The target was sporulation protein YqfC from Bacillota.

Target sequence: MGDIMLKDLRTYILENEFKINILIGKIDIVNYIEIDHFDDTKIMVRYEKGLVVIKGENLTISKLLNDELLILGKIKSFEFK

Starting antibody Fv, with VH and VL each numbered sequentially: VH: EVQLVESGGGLVQPGGSLRLSCAASGFTFSSYSMHWVRQATGKGLEWVSGINTDGYTYYPDSVKGRFTISRENAKNSLYLQMNSLRAGDTAVYYCARARSNSPHYRGAMDVWGQGTTVTVSS VL: DIQMTQSPSTLSASVGDRVTITCRASQSVFELLAWYQQKPGKAPKLLIYKADILESGVPSRFSGSGSGTEFTLTISSLQPDDFATYYCKQSLRGYTFGQGTKVEIK

Predicted complex (target, then binder):
Amino acid sequence: MGDIMLKDLRTYILENEFKINILIGKIDIVNYIEIDHFDDTKIMVRYEKGLVVIKGENLTISKLLNDELLILGKIKSFEFK
Amino acid sequence: EVQLVESGGGLVQPGGSLRLSCAASGFTFSSYSMHWVRQATGKGLEWVSGINTDGYTYYPDSVKGRFTISRENAKNSLYLQMNSLRAGDTAVYYCARARSNSPHYRGAMDVWGQGTTVTVSS
Amino acid sequence: DIQMTQSPSTLSASVGDRVTITCRASQSVFELLAWYQQKPGKAPKLLIYKADILESGVPSRFSGSGSGTEFTLTISSLQPDDFATYYCKQSLRGYTFGQGTKVEIK
Repeated sequence: MGDIMLKDLRTYILENEFKINILIGKIDIVNYIEIDHFDDTKIMVRYEKGLVVIKGENLTISKLLNDELLILGKIKSFEFK
Repeated sequence: EVQLVESGGGLVQPGGSLRLSCAASGFTFSSYSMHWVRQATGKGLEWVSGINTDGYTYYPDSVKGRFTISRENAKNSLYLQMNSLRAGDTAVYYCARARSNSPHYRGAMDVWGQGTTVTVSS
Repeated sequence: DIQMTQSPSTLSASVGDRVTITCRASQSVFELLAWYQQKPGKAPKLLIYKADILESGVPSRFSGSGSGTEFTLTISSLQPDDFATYYCKQSLRGYTFGQGTKVEIK
């Protein structure tokens, strides 16, 4: 039982981890809570431990799902708050 | 009971300034994004400012540079400083609480005050 | 800016009628759309958020549907209490309200 519970907990944590996958011309964000702000130069994304601020040019949202956000555009910087 | 109460409205001349206040009660104020929304007589609703739980502020182009939203979490209070007022700013101003704690609830304003009236007239 | 256009601007209906209000966005807002009800002299009240989720305490005769650029609010059986103006609002990019739809009861 203890060994099974530890395995289940680790799997749950990995599946629910907030992740930012950075690719050329796009950013994929997984397990976010909310989009606090979005315009063509800035996106603010809420997660469990805080806020990430993404700055760029011609930013658009290509995919918006319950647990996944895909951002396209020229990414200049991002900052964890 | 969850409540928002606006105050500070009044008559002001064009070019003048006015500061609106919103007193919050019945919920953990610091955990919510807050907004101001205005409505001119006989017209629709217009969003005019927002502030998130980290203190970041947002404005439409129509008021950017003239209006400043702020909050004092220790006093459960939201503010709107309005400068360089114009006749077009005449409206009822509402304080609104936004959902901020679940995915895909973004921008839903679930609690509203009763409004305070701002009149900009010579 | 994302513009929100409601239709019709005014509608008249009898108690018991099915009423449908349409909201159109100038670009996709995904499901980030809410519906509000406003009665004369009162503040708006949230009815529907995330396009189709009913706010707690709102009667089940209200429903929402749509995604992307086209959304509807439906009142399945109009009641006297439903005389009001209805607004849609997008929350993807800033916040933009539709111009409103006034529902008058015959």

All structures and binding outcomes described here were computed predictions, not measurements.

The first variant combined VH Y58F and N101G, and the modelled interface improved. In CDR-H2, Phe58 lay against target His37 and Met44 as tyrosine had, suggesting that the hydroxyl was dispensable. In CDR-H3, Asn101 had only grazed target Ile33, whereas the more flexible glycine formed a backbone hydrogen bond to target Glu34. VH Tyr56 and His104 lost contact with target Lys81 and Leu65, respectively. Both swaps entered the parent sequence, their separate contributions unresolved.

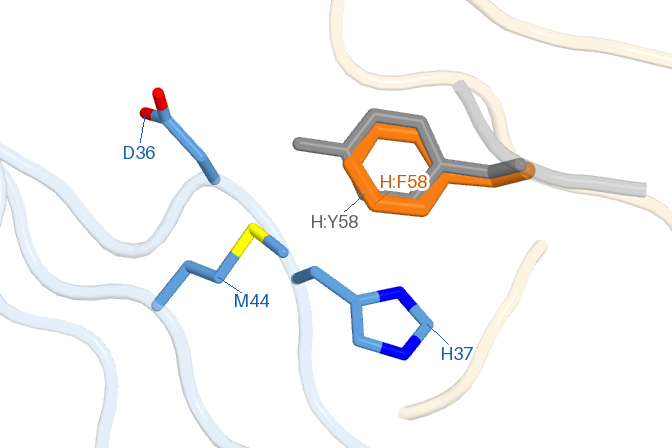
VH Y58F beside target Asp36, His37 and Met44, with the old side chain gray, the new one orange and target residues blue. Dashes in these pictures mark polar contacts in a single prediction; a bond that most other predictions lack is treated as absent in the text.

VH N52G with Y56S ranked far lower than the parent sequence and gave no reliable binding pose. Asn52 had hydrogen-bonded to target Asp36, and the Tyr56 ring had covered target Met44 and Leu51. Shortening both side chains probably removed too much polar and hydrophobic contact at once.

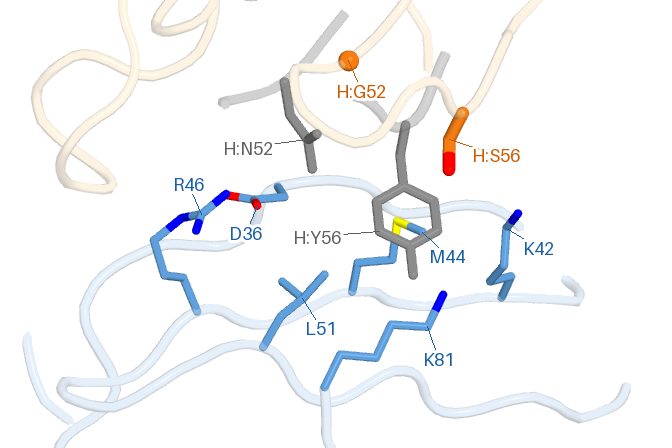
VH Y56S and N52G near target Asp36, Met44, Arg46 and Leu51.

With VH F58H alone, the modelled interface deteriorated. Histidine kept the contact with target His37 but lost Met44, and a new hydrogen bond from VH Asn52 to the target Asp36 backbone did not compensate. The smaller, more polar ring appeared less suited to the methionine surface.

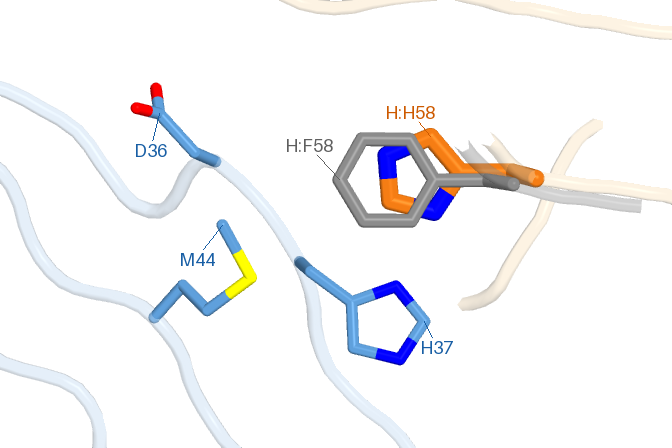
VH F58H beside target Asp36, His37 and Met44.

Pairing VH T53V with VL L92Y lowered the ranking sharply. Valine gave up threonine's hydrogen bond to target Arg46 and scarcely reached that residue. In CDR-L3, Tyr92 retained leucine's contact with target Phe38, and added packing on Ile61 and a hydrogen bond to its backbone. These contacts did not readily explain so large a decline.

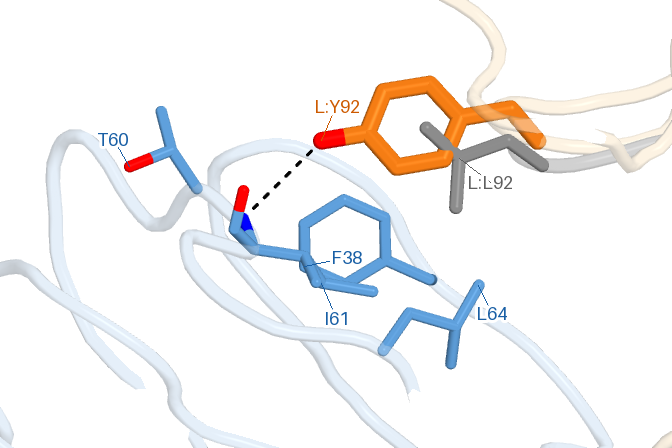
VL L92Y among target Phe38, Thr60, Ile61 and Leu64.

VH S102Y with VL L92Y also ranked far below the parent sequence. VH Tyr102 rested on target Ile33, which serine had only brushed, and VL Tyr92 again reached target Ile61. However, VH Pro103 lost target Ile33, and VL Phe30 lost target Ser62 and Lys63. The added bulk may have displaced neighbouring loops. L92Y was common to both declines but was never tested alone.

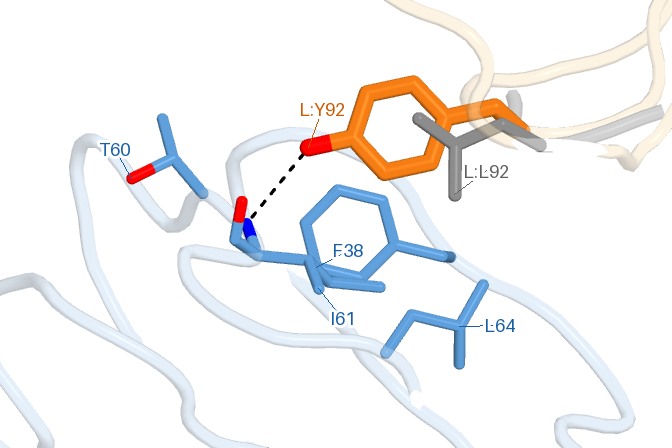
VL L92Y with target Phe38, Ile61 and Leu64.

The modelled interface deteriorated markedly with VH S102H and VL R93H. VH His102 gained packing and a hydrogen bond at target Asn66. VL His93 kept arginine's contacts with target Phe38 and Asp39 and added a hydrogen bond to the Asp40 backbone. Meanwhile, VH Asn52, Tyr56 and Pro103 lost target Asp36, Leu51 and Ile33, respectively, and these losses may have outweighed the local gains.

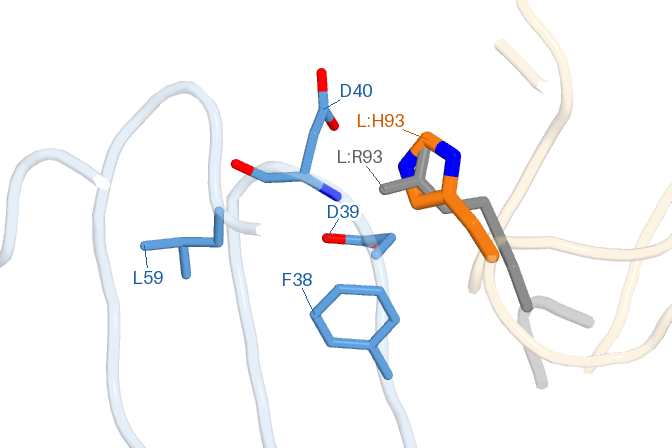
VL R93H beside target Phe38, Asp39 and Asp40.

A variant carrying VH Y56M and F58S ranked lower. Met56 touched target His37, Lys42 and Met44 but lacked tyrosine's contact with Leu51. Ser58 made no stable contact where phenylalanine had covered target His37 and Met44, and VH Asn52 lost its bond to target Asp36. A flexible methionine apparently could not stand in for the aromatic pair.

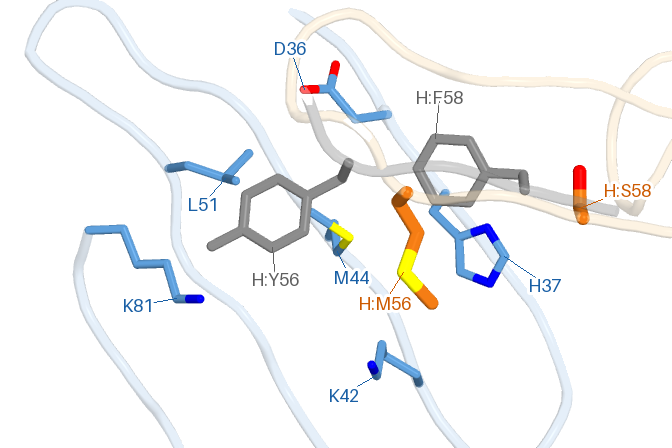
VH Y56M and F58S near target His37, Lys42, Met44 and Leu51.

Combining VH P103S with VL F30E and R93I produced a far lower ranking, and the complex could not be placed with confidence. VH Pro103 had contacted target Tyr32, Ile33 and Asn66, and VL Arg93 target Phe38 and Asp39. In CDR-L1, Phe30 had lain along the target strand from Ile61 to Leu64. A carboxylate on that partly hydrophobic surface was a plausible liability, although any of the swaps could have contributed.

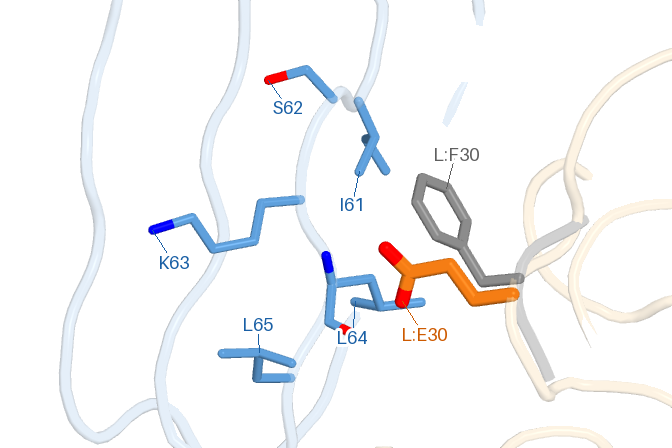
VL F30E, laid onto the parent sequence's pose, beside target Ile61, Ser62, Lys63 and Leu64.

VH D54E with VL R93W likewise ranked far lower, without a dependable pose. VH Asp54 had formed a salt bridge with target Arg46, and the longer glutamate may have fitted it poorly despite keeping the charge. VL Trp93 put a bulky, neutral ring in place of a cation beside acidic target Asp39.

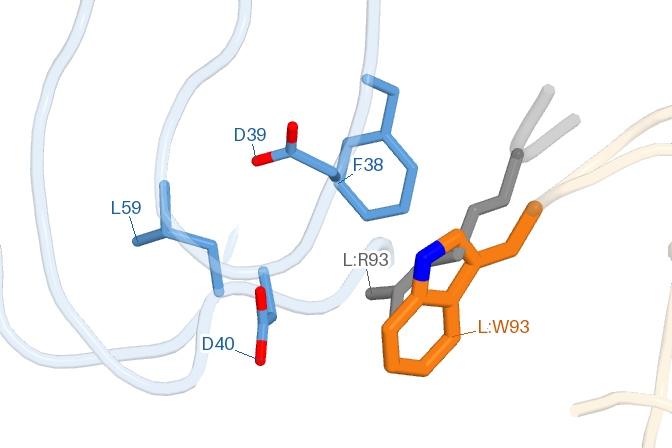
VL R93W near target Phe38, Asp39 and Asp40.

VH Y56R and VL R93K together ranked far below the parent sequence, leaving the pose uncertain. Lysine conserved the positive charge near target Asp39. Arginine at VH 56 was the more drastic swap, replacing the ring on hydrophobic target Met44 and Leu51 with a cation, close to target Lys81.

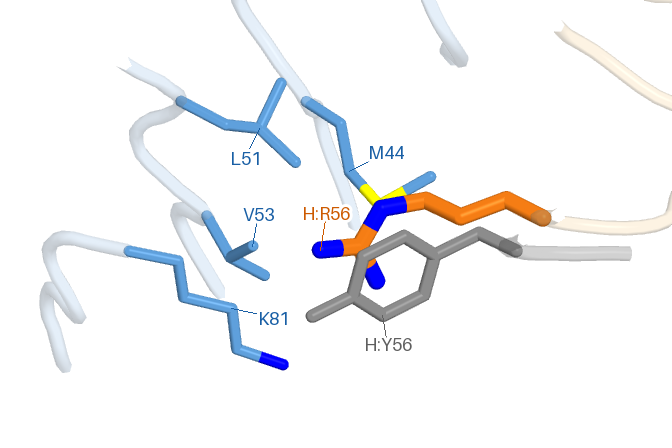
VH Y56R beside target Met44, Leu51, Val53 and Lys81.

When VH Y56R was paired with VL R93Q, the ranking again fell steeply and no trustworthy pose emerged. Glutamine removed the charge near target Asp39. Because the decline occurred with or without that charge, suspicion fell on the shared loss of the VH Tyr56 ring from target Met44 and Leu51.

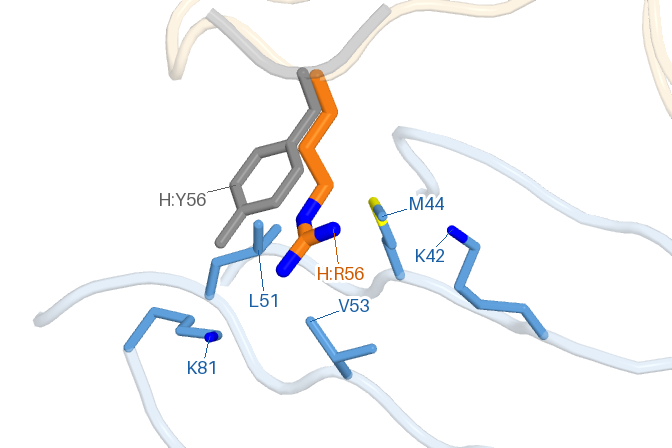
VH Y56R, laid onto the parent sequence's pose, near target Lys42, Met44, Leu51 and Lys81.

The single swap VH P103I improved the modelled interface. Proline had touched target Tyr32, Ile33 and Asn66. Isoleucine packed against target Tyr32, Glu34 and Ile35 and formed a backbone-to-backbone hydrogen bond with Ile33, while VH His104 gained packing on target Asn66. Unlike proline, isoleucine has a free backbone NH, which probably helped the loop pair with this target strand. The variant became the parent sequence.

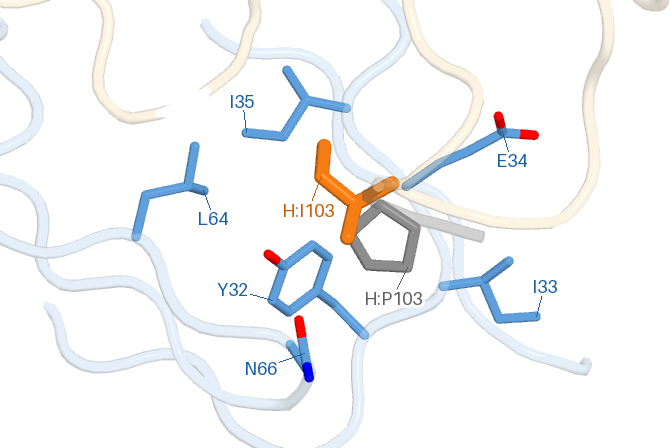
VH P103I among target Tyr32, Ile33, Glu34, Ile35 and Asn66.

VH T53I and H104K, combined with VL R93K, ranked higher. VH Ile53 packed against target Arg46, which threonine by then hardly touched. VL Lys93 kept the contacts with target Phe38 and Asp39 and formed a salt bridge with Asp40. VH Lys104 gave up histidine's contact with target Asn66 and found no lasting replacement. No swap could be credited individually, but the result reinforced Y56R as the likely liability in the earlier pairing with R93K. All three were carried into the parent sequence.

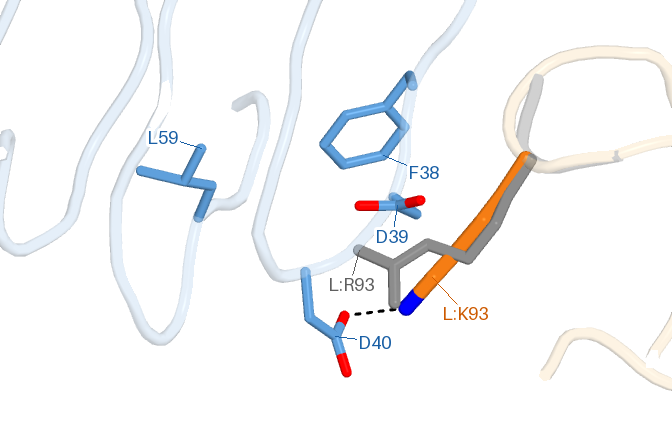
VL R93K beside target Phe38, Asp39 and Asp40.

With VH I53S and S102L, the modelled interface deteriorated. Ser53 largely lost isoleucine's packing on target Arg46, while Leu102, like the serine before it, only skimmed target Ile33 and Glu34. The lost packing was the more visible explanation, though the swaps were not separated.

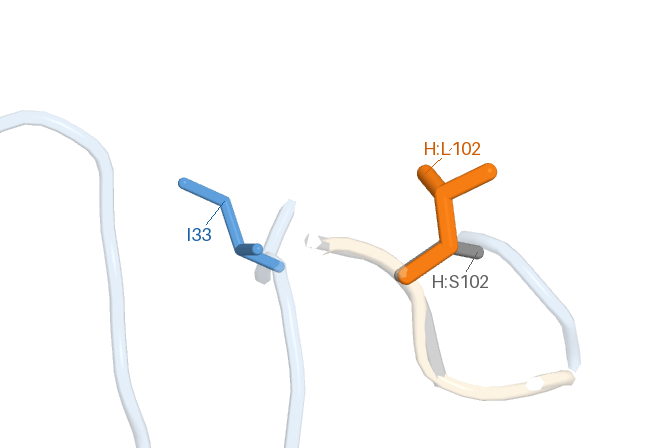
VH S102L next to target Ile33.

VH I103L left the ranking essentially unchanged, and the parent sequence kept isoleucine. Leucine preserved the backbone bond with target Ile33 and the packing on Tyr32, Ile35 and Leu64, but not on Glu34 or Asn66. Backbone pairing and aliphatic bulk therefore seemed to matter more than the branching pattern.

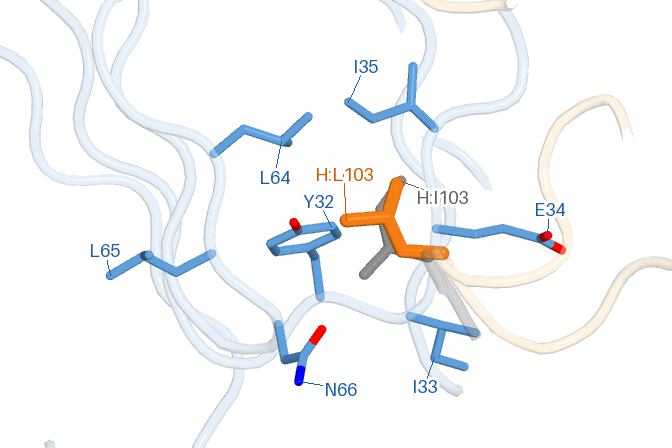
VH I103L among target Tyr32, Ile33, Ile35, Leu64 and Asn66.

The variant with VH I53T and G101S ranked far lower. Thr53 exchanged packing on target Arg46 for a hydrogen bond. Ser101 lost glycine's backbone bond to target Glu34 and only grazed Ile33, much as the original asparagine had. Since threonine had served in earlier parent sequences, the loss of glycine was the likelier, though unproven, cause.

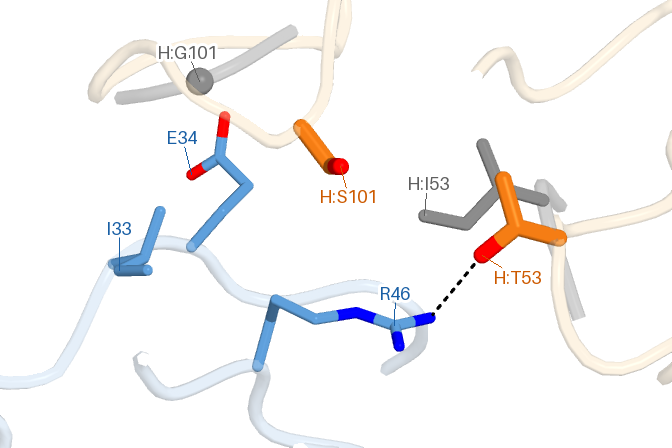
VH G101S and I53T with target Ile33, Glu34 and Arg46.

The best design overall carried VH T53I, Y58F, N101G, P103I and H104K with VL R93K. It ranked far above the starting antibody, with a confidently modelled interface.

Final sequence: VH: EVQLVESGGGLVQPGGSLRLSCAASGFTFSSYSMHWVRQATGKGLEWVSGINIDGYTFYPDSVKGRFTISRENAKNSLYLQMNSLRAGDTAVYYCARARSGSIKYRGAMDVWGQGTTVTVSS VL: DIQMTQSPSTLSASVGDRVTITCRASQSVFELLAWYQQKPGKAPKLLIYKADILESGVPSRFSGSGSGTEFTLTISSLQPDDFATYYCKQSLKGYTFGQGTKVEIK

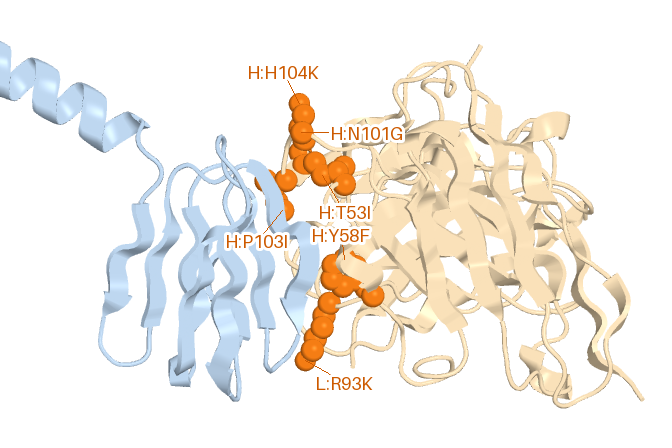
The final complex, with the target pale blue, the binder pale orange and side chains that differ from the start as orange spheres.

The predictions favored a CDR-H3 that bonded to the target's Ile33–Ile35 strand, with glycine at VH 101 and isoleucine or leucine at VH 103, supported by VH Arg106 on the target Ile35 backbone. In CDR-H2, they favored aromatic VH Tyr56 and Phe58 over target His37, Met44 and Leu51, VH Asn52 at target Asp36, and VH Ile53 and Asp54 providing packing and a salt bridge at target Arg46. The preferred light chain placed hydrophobic VL Phe30 and Leu32 on the target's Ile61–Leu64 strand, VL Leu92 on target Phe38 and cationic VL Lys93 at target Asp40.

The predictions disfavored histidine at VH 58 and proline at VH 103. On the less direct evidence of combined swaps, they also argued against charged or small side chains at VH 56 and 58 or VL 30, serine at VH 101, and larger residues at VH 54, VH 102 or VL 92. Extra contacts at one position did not reliably raise the ranking, particularly when established contacts elsewhere were lost.